The starting design is a nanobody modelled against the strands and loops of a DUF427 domain-containing protein from Phyllobacteriaceae.

Target: MQPLAVNSAGRPGALTITPFDGAVTVRFSDAIIASSERAKVLYEEGHDPVFYIPFDDIYFEFLEKTNTTTRSSLKGTASYWRVQAVGGAADDFMWAYETPDTPALAIACHGAFDPDKARIDADPAEDKRHTPHIPE

Starting design: QLQLVESGGGLVQAGGSMRLSCAASGSLSNLNMGWHRQAPGKQRELVAAIISNFPFYDDSVKGRFTISRDNTKNTVYLQMNSLKVEDTAVYYCARNRVSPDRSIFYWGQGTQVTVSS

Backbone model:
């Protein structure tokens, strides 16, 4: 059965971007690639929700920007990064809208991660004293 | 390839409850899974999803529906409470492969839910 994209109409207001109250950690192999208490969730009509993590909470020493781009009618042009760590590498691991179109301005310079390649763990806040940590 | 089989649909009276099950042929750990529905003459729409380990709901079902996953049984559930006639639809279990410009879904065959007034 061929997968089929669920259409969003490209209308104003077709996107909602909200803060995630909690911690999100992204791993590849044994490496933590991102760790954030400032992630956002993008809700787009016709799509499942997606976590977006600000670049400041991403460990770019594991990532290499590539020449791959894709275009979204609502969000603009996505750039892609590959990941390389001890134990492996993967293309198209992360994407981001560095200069998004107006509906997606709140996720400018936030990375989203391919869940087939990344292990993404979300931990909702029950205690607001939880802080992000920096991997060694 | 992951195969998905939905079950648990049928006829239910408004205000009633129903639980849908989606049995998978393999592990569901860390996969993005969801339930979508399609009413006659309408587009298929998201109802609920588990993204990584966190549930999300469409506003129309929030507080009434609960998505859950049992990794020991390779099964995703949708508990539907306080059902309304507007919930009448074919319900599809889906695995979602996320990309920046579209969601790519791998669907089950669907199960009919009919809510009578």
């Amino acid at each position: 059965m061929q997968p089929l994209a669920v259409n969003s109409a490209g209308r104003p207001g077709a996107l909602t971007i909200t803060p995630f109250d909690g911690a999100v950690t992204v791993r590849f192999s044994d490496a933590i690639i991102a760790s954030s208490e400032r992630a956002k969730v993008l809700y787009e009509e016709g799509h499942d929700p997606v976590f977006y993590i600000p670049f400041d909470d991403i460990y770019f020493e594991f990532l290499e920007k590539t020449n791959t781009t894709t275009r979204s009618s609502l969000k603009g042009t996505a750039s892609y990064w590959r990941v390389q760590a001890v134990g492996g590498a993967a293309d198209d691991f992360m994407w981001a809208y560095e200069t998004p179109d107006t509906p997606a301005l709140a996720i400018a310079c936030h990375g989203a991660f391919d869940p087939d390649k990344a292990r993404i763990d979300a931990d909702p806040a029950e205690d607001k004293r939880h802080t992000p940590h920096i991997p060694e | 390839q992951l195969q998905l089989v939905e079950s648990g649909g049928g006829l239910v009276q408004a205000g009633g409850s129903m639980r849908l099950s989606c049995a998978a042929s393999g592990s569901l750990s860390n996969l993005n899974m969801g339930w979508h529905r399609q009413a006659p003459g309408k587009q298929r729409e998201l109802v609920a999803a588990i993204i990584s380990n966190f549930p999300f709901y469409d506003d129309s079902v929030k507080g009434r529906f609960t998505i859950s996953r049992d990794n020991t049984k390779n099964t995703v559930y949708l508990q539907m409470n306080s059902l309304k006639v507007e919930d009448t639809a074919v319900y599809y279990c889906a695995r979602n492969r996320v990309s920046p410009d579209r969601s790519i879904f791998y669907w089950g065959q669907g199960t009919q839910v009919t809510v009578s007034s």

All structures and outcomes here are computed predictions, untested by experiment. Numbering runs sequentially along each chain and follows no antibody scheme.

In the binder's CDR2, Phe54 and Phe56 meet a largely hydrophobic patch, while Ser52 and Asn53 hydrogen-bond to the backbone of a target strand. In CDR3, Arg95 and Arg97 pair with target Asp116, and Val98 and Pro100 rest against target Trp95. Each substitution is made in the binder's parent sequence, meaning the best design so far.

Is predicted binding to the target lower or higher after changing Asn53 to Lys?

Result: Lower. Lysine trades a hydrogen bond to the backbone of target Ala122 for a salt bridge with Asp123. The pose shifts, and binder Ser52 loses its packing against target Ile120. Neither the charge pair nor a new hydrogen bond from binder Asn30 appears to compensate.

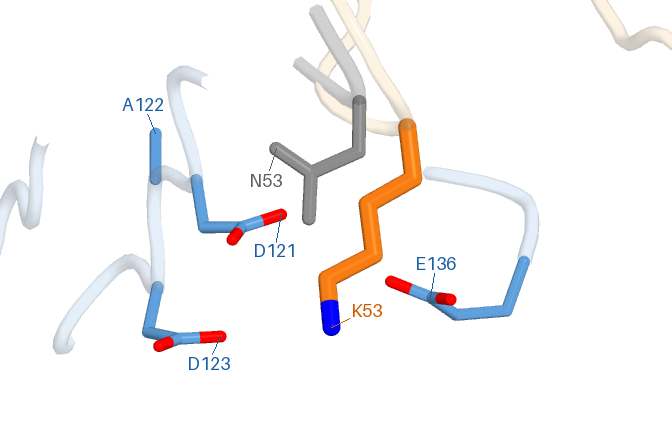
Asn53 to Lys, with the old side chain gray, the new one orange, and target Asp121, Ala122 and Asp123 blue. Each close-up shows one of several predicted models, with close polar atoms joined by dashes; the description keeps to bonds found in a majority of the models.

Relative to the parent sequence, would Ala49 to Tyr be expected to raise or lower binding?

Result: Neither; it would likely stay about the same. This CDR2 alanine only grazes target Asp48 and Pro49, whereas tyrosine lies against both. The ring seems to fit without adding much, and it is not kept.

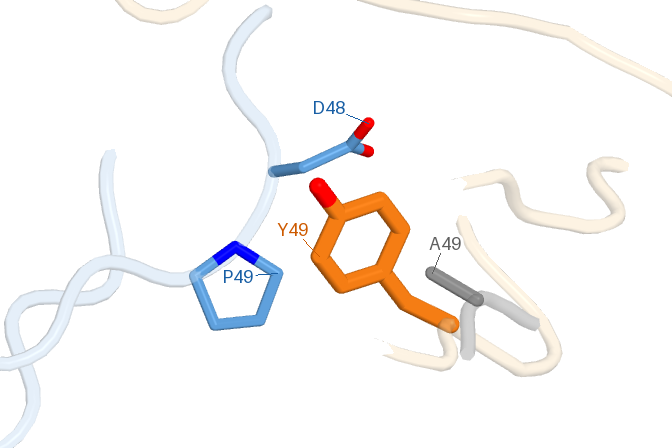
Ala49 to Tyr, beside target Asp48 and Pro49.

Judge the Ser52 to Lys design: does predicted binding drop?

Result: Yes, sharply. Serine sits against target Ile120 and hydrogen-bonds to its backbone. With lysine, the binder cannot be placed reliably, perhaps because a long, charged side chain prevents such a close approach.

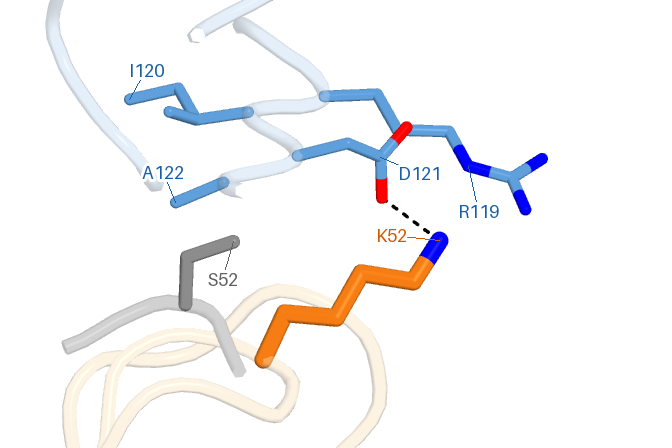
Ser52 to Lys, alongside target Arg119 through Ala122.

Is modelled binding worse or better with Phe56 to Tyr?

Result: Much worse. Phenylalanine nestles among target Val41, Tyr43, Pro49 and Phe51, and the tyrosine design has no dependable binding arrangement. This hydrophobic pocket may offer the added hydroxyl neither room nor a partner.

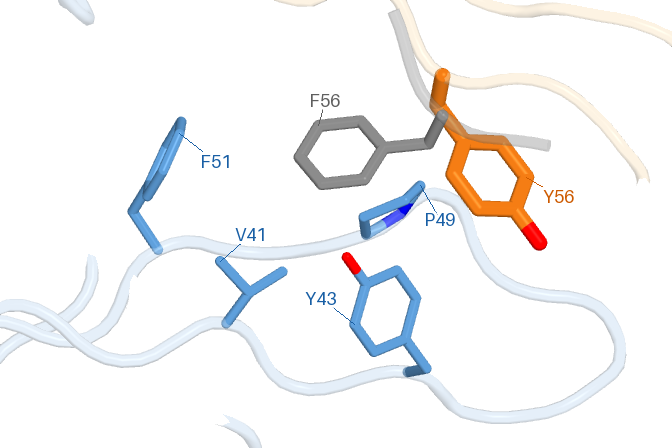
Phe56 to Tyr, with target Val41, Tyr43, Pro49 and Phe51.

Is computed binding lower or higher after changing Arg95 to Lys?

Result: Neither; essentially the same. Lysine preserves the salt bridge with target Asp116, suggesting that positive charge matters more here than arginine's particular shape. The parent sequence keeps arginine.

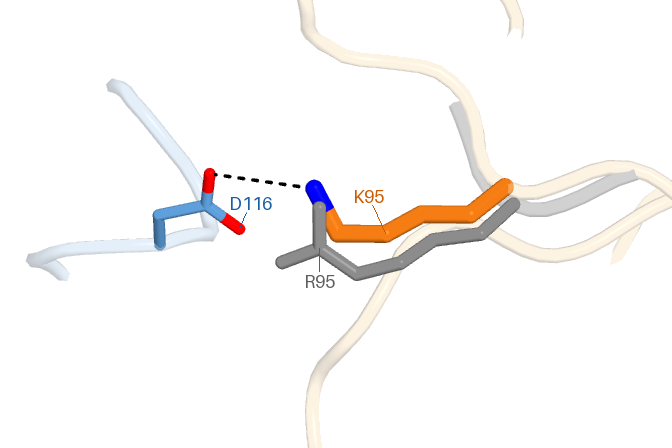
Arg95 to Lys, near target Asp116.

Would Phe56 to Trp be expected to raise or lower binding relative to the parent sequence?

Result: Lower it greatly, most likely. No convincing pose emerges to replace the phenyl ring's fit among target Val41, Tyr43, Pro49 and Phe51. Taken with the tyrosine result, this suggests a pocket with little tolerance for a larger or more polar ring.

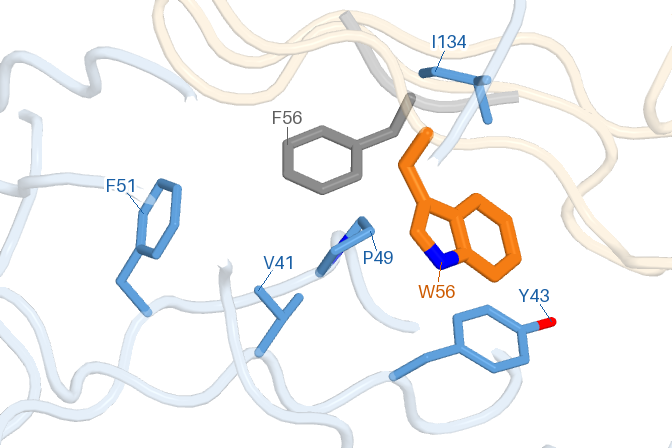
Phe56 to Trp, with target Val41, Tyr43, Pro49 and Phe51.

Consider Tyr106 to Ala: does predicted binding drop?

Result: Yes, steeply. This CDR3 tyrosine makes no lasting contact with the target, yet without it the binder's placement becomes uncertain. The contacts do not explain this, though the ring might support the shape of CDR3.

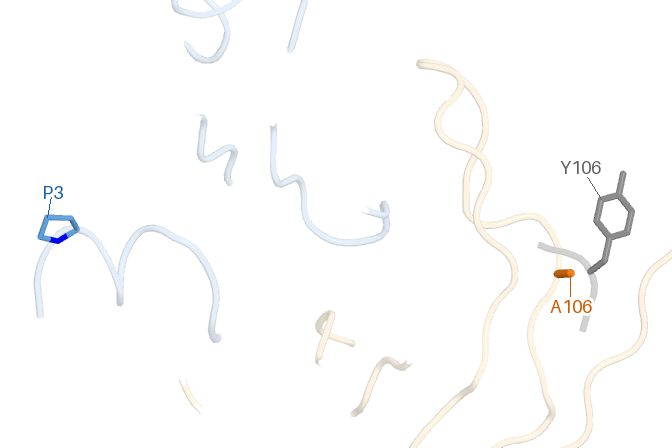
Tyr106 to Ala, shown with target Pro3.

Is binding expected to be worse or better with Ala49 to Lys?

Result: Far worse. Alanine's light touch on target Asp48 and Pro49 gives way to a complex with no trustworthy pose, despite the nearby negative charge. Since tyrosine fits, bulk alone is an unlikely cause, and the cost may lie in partly burying a charge.

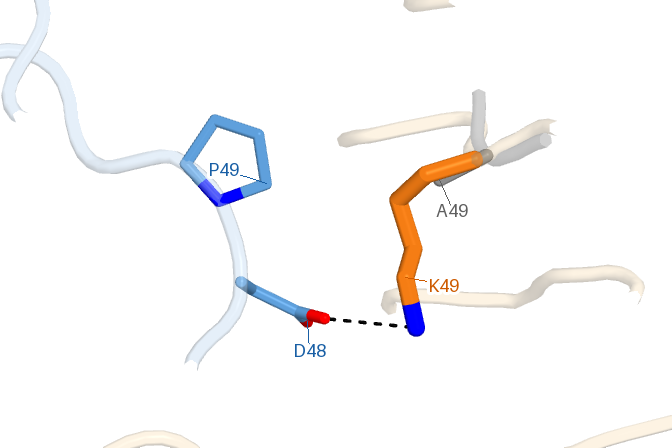
Ala49 to Lys, beside target Asp48 and Pro49.

After changing Asn53 to Leu, is modelled binding lower or higher?

Result: Lower. Leucine is similar in size but lacks the amide that can hydrogen-bond to the backbone of target Ala122, and it finds no consistent contact of its own. Binder Ser52 also loses its packing against target Ile120.

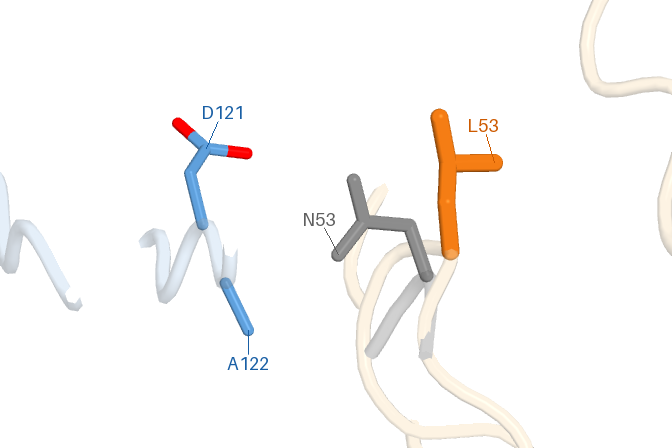
Asn53 to Leu, near target Asp121 and Ala122.

Compared with the parent sequence, is Asn53 to Val predicted to raise or lower binding?

Result: Lower it, by a wide margin. Asparagine bonds to target Ala122, whereas the valine design cannot be positioned with confidence. Valine lacks the amide and also branches close to the backbone, which may distort CDR2 in a way that lysine and leucine do not.

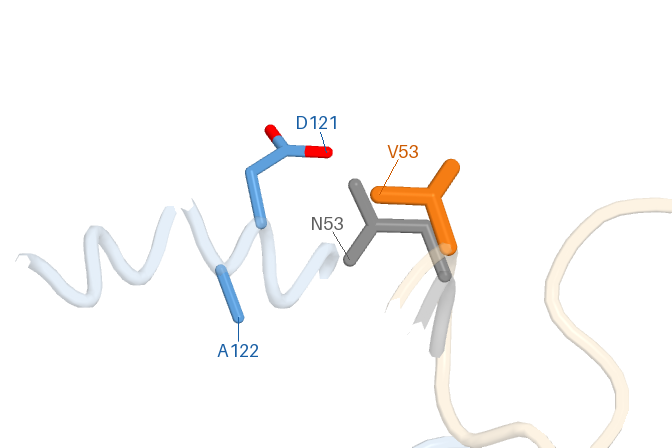
Asn53 to Val, near target Asp121 and Ala122.

Judge the Arg95 to Tyr design: does computed binding drop?

Result: Yes, it drops. The salt bridge with target Asp116 disappears, and tyrosine finds no regular partner. As the pose shifts, binder Ile51 reaches target Asp48, but binder Asn32 leaves target Pro115. Given that lysine is tolerated, the missing charge is the likely cause.

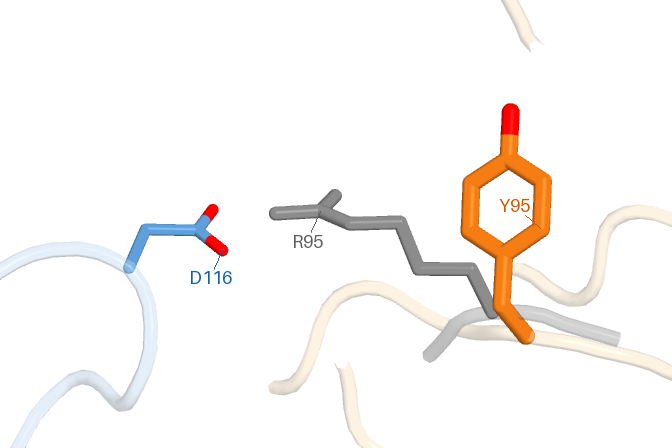
Arg95 to Tyr, near target Asp116.

Is predicted binding worse or better with Ser52 to Met?

Result: Worse. Methionine lies against target Arg119 and Ile120 but gives up serine's hydrogen bond to the Ile120 backbone. As with lysine, a long side chain seems a poor replacement for a small hydroxyl beside this strand.

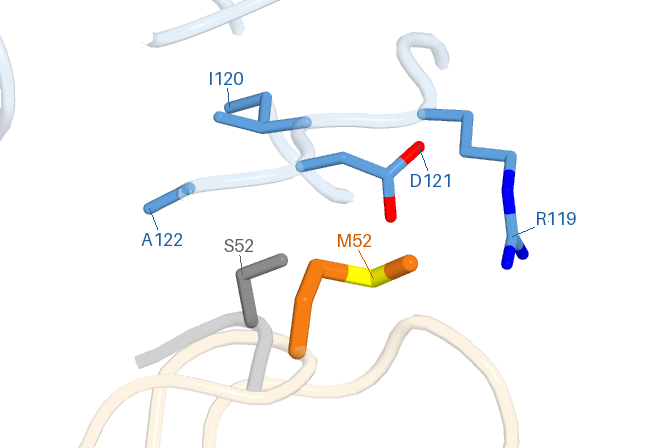
Ser52 to Met, alongside target Arg119 through Ala122.

Is modelled binding lower or higher after changing Phe54 to Ala?

Result: Much higher, and this design becomes the parent sequence. Phenylalanine touches target Phe20, Phe51, Ala122 and Pro124, while alanine retains only Phe20 and Pro124. The pose shifts: binder Ser52 leaves target Ile120 to lie against Asp121 and Ala122, and takes over the hydrogen bond to the Ala122 backbone from binder Asn53. For all its contacts, the large ring may have kept CDR2 from seating well.

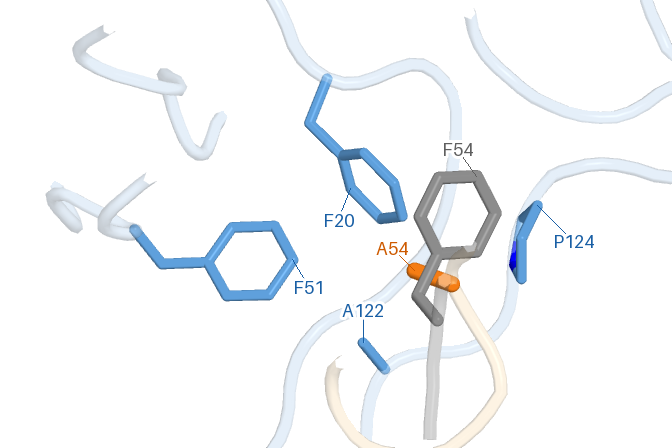
Phe54 to Ala, with target Phe20, Phe51, Ala122 and Pro124.

With Ala54 now in the parent sequence, would Phe56 to Tyr be expected to raise or lower binding?

Result: Lower it greatly, most likely. Phenylalanine now reaches target Phe20 as well as Val41, Tyr43, Pro49 and Phe51, but tyrosine holds only Pro49. The binder shifts, and new contacts from its Leu46 and Ile51 do not make up the loss. The pocket appears to disfavor the hydroxyl even with a smaller neighbor at position 54.

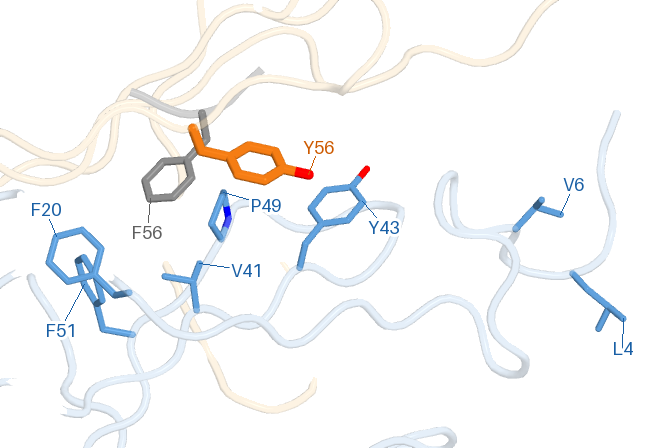
Phe56 to Tyr, with target Phe20, Val41, Tyr43, Pro49 and Phe51.

Consider Ser99 to Arg: does predicted binding drop?

Result: No, it climbs, and Arg99 joins Ala54 in the parent sequence. This CDR3 serine only brushes target Trp95, whereas arginine forms a salt bridge with Asp114. Its reach and charge plausibly suit this acidic loop, which binder Arg95 and Arg97 already engage.

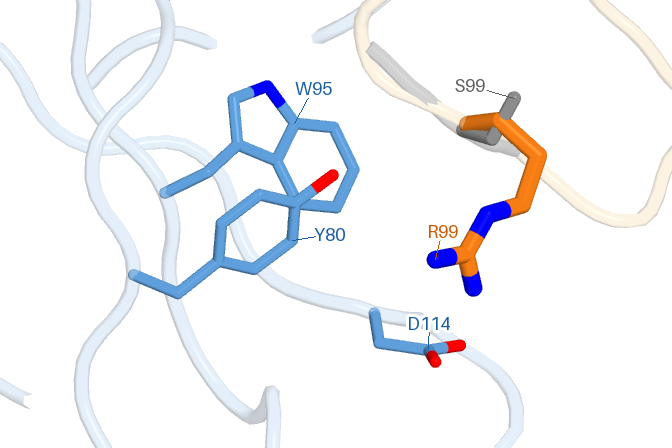
Ser99 to Arg, with target Tyr80, Trp95 and Asp114.

Is computed binding worse or better with Pro100 to Ala?

Result: Better, and the substitution is kept. Alanine gives up proline's contacts with target Ala78 and Tyr80, but retains Trp95 and the hydrogen bonds from its own backbone to target Lys75 and Tyr97. Binder Arg99 gains a salt bridge with target Asp116, while binder Asn30 parts from target Arg119. Removing proline's rigid ring may let CDR3 position Arg99 more favorably.

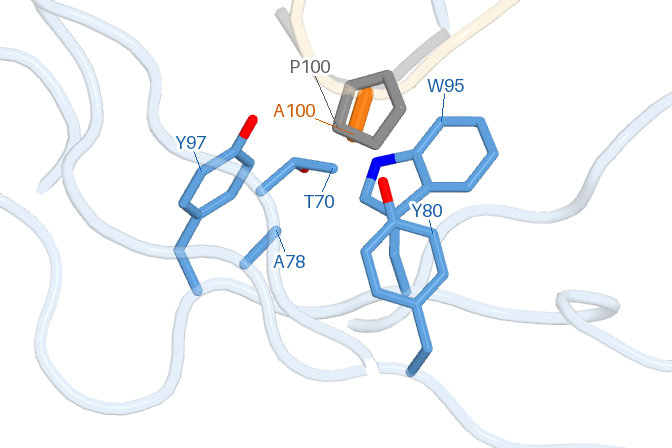
Pro100 to Ala, with target Ala78, Tyr80, Trp95 and Tyr97.

The best design overall carries Phe54 to Ala, Ser99 to Arg and Pro100 to Ala. It is predicted to bind far better than the starting design, and its interface is modelled with confidence.

Final design: QLQLVESGGGLVQAGGSMRLSCAASGSLSNLNMGWHRQAPGKQRELVAAIISNAPFYDDSVKGRFTISRDNTKNTVYLQMNSLKVEDTAVYYCARNRVRADRSIFYWGQGTQVTVSS

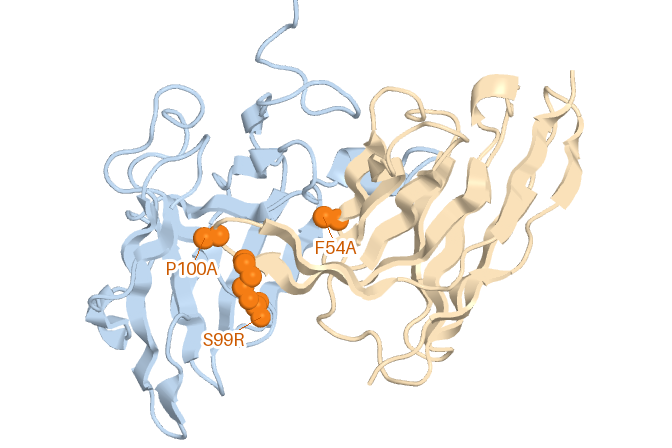
The whole final complex, with the target pale blue, the binder pale orange, and side chains that differ from the start as orange spheres.

Against this target, the predictions favor phenylalanine at binder position 56, in the pocket formed by target Phe20, Val41, Tyr43, Pro49 and Phe51, with a small alanine at binder position 54. Along the target strand from Asp121 to Asp123, they favor the binder's short, polar Ser52 and Asn53. In CDR3, they favor positive charge facing target Asp114 and Asp116: arginine or lysine at 95 and arginine at 99, alongside the unvaried Arg97. Alanine is preferred to proline at binder position 100, beside target Trp95.

The predictions argue against tyrosine or tryptophan at binder position 56, long side chains at 52, lysine or branched hydrophobic residues at 53, lysine at 49, and loss of the charge at 95. They also favor keeping binder Tyr106, even though it has no steady hold on the target.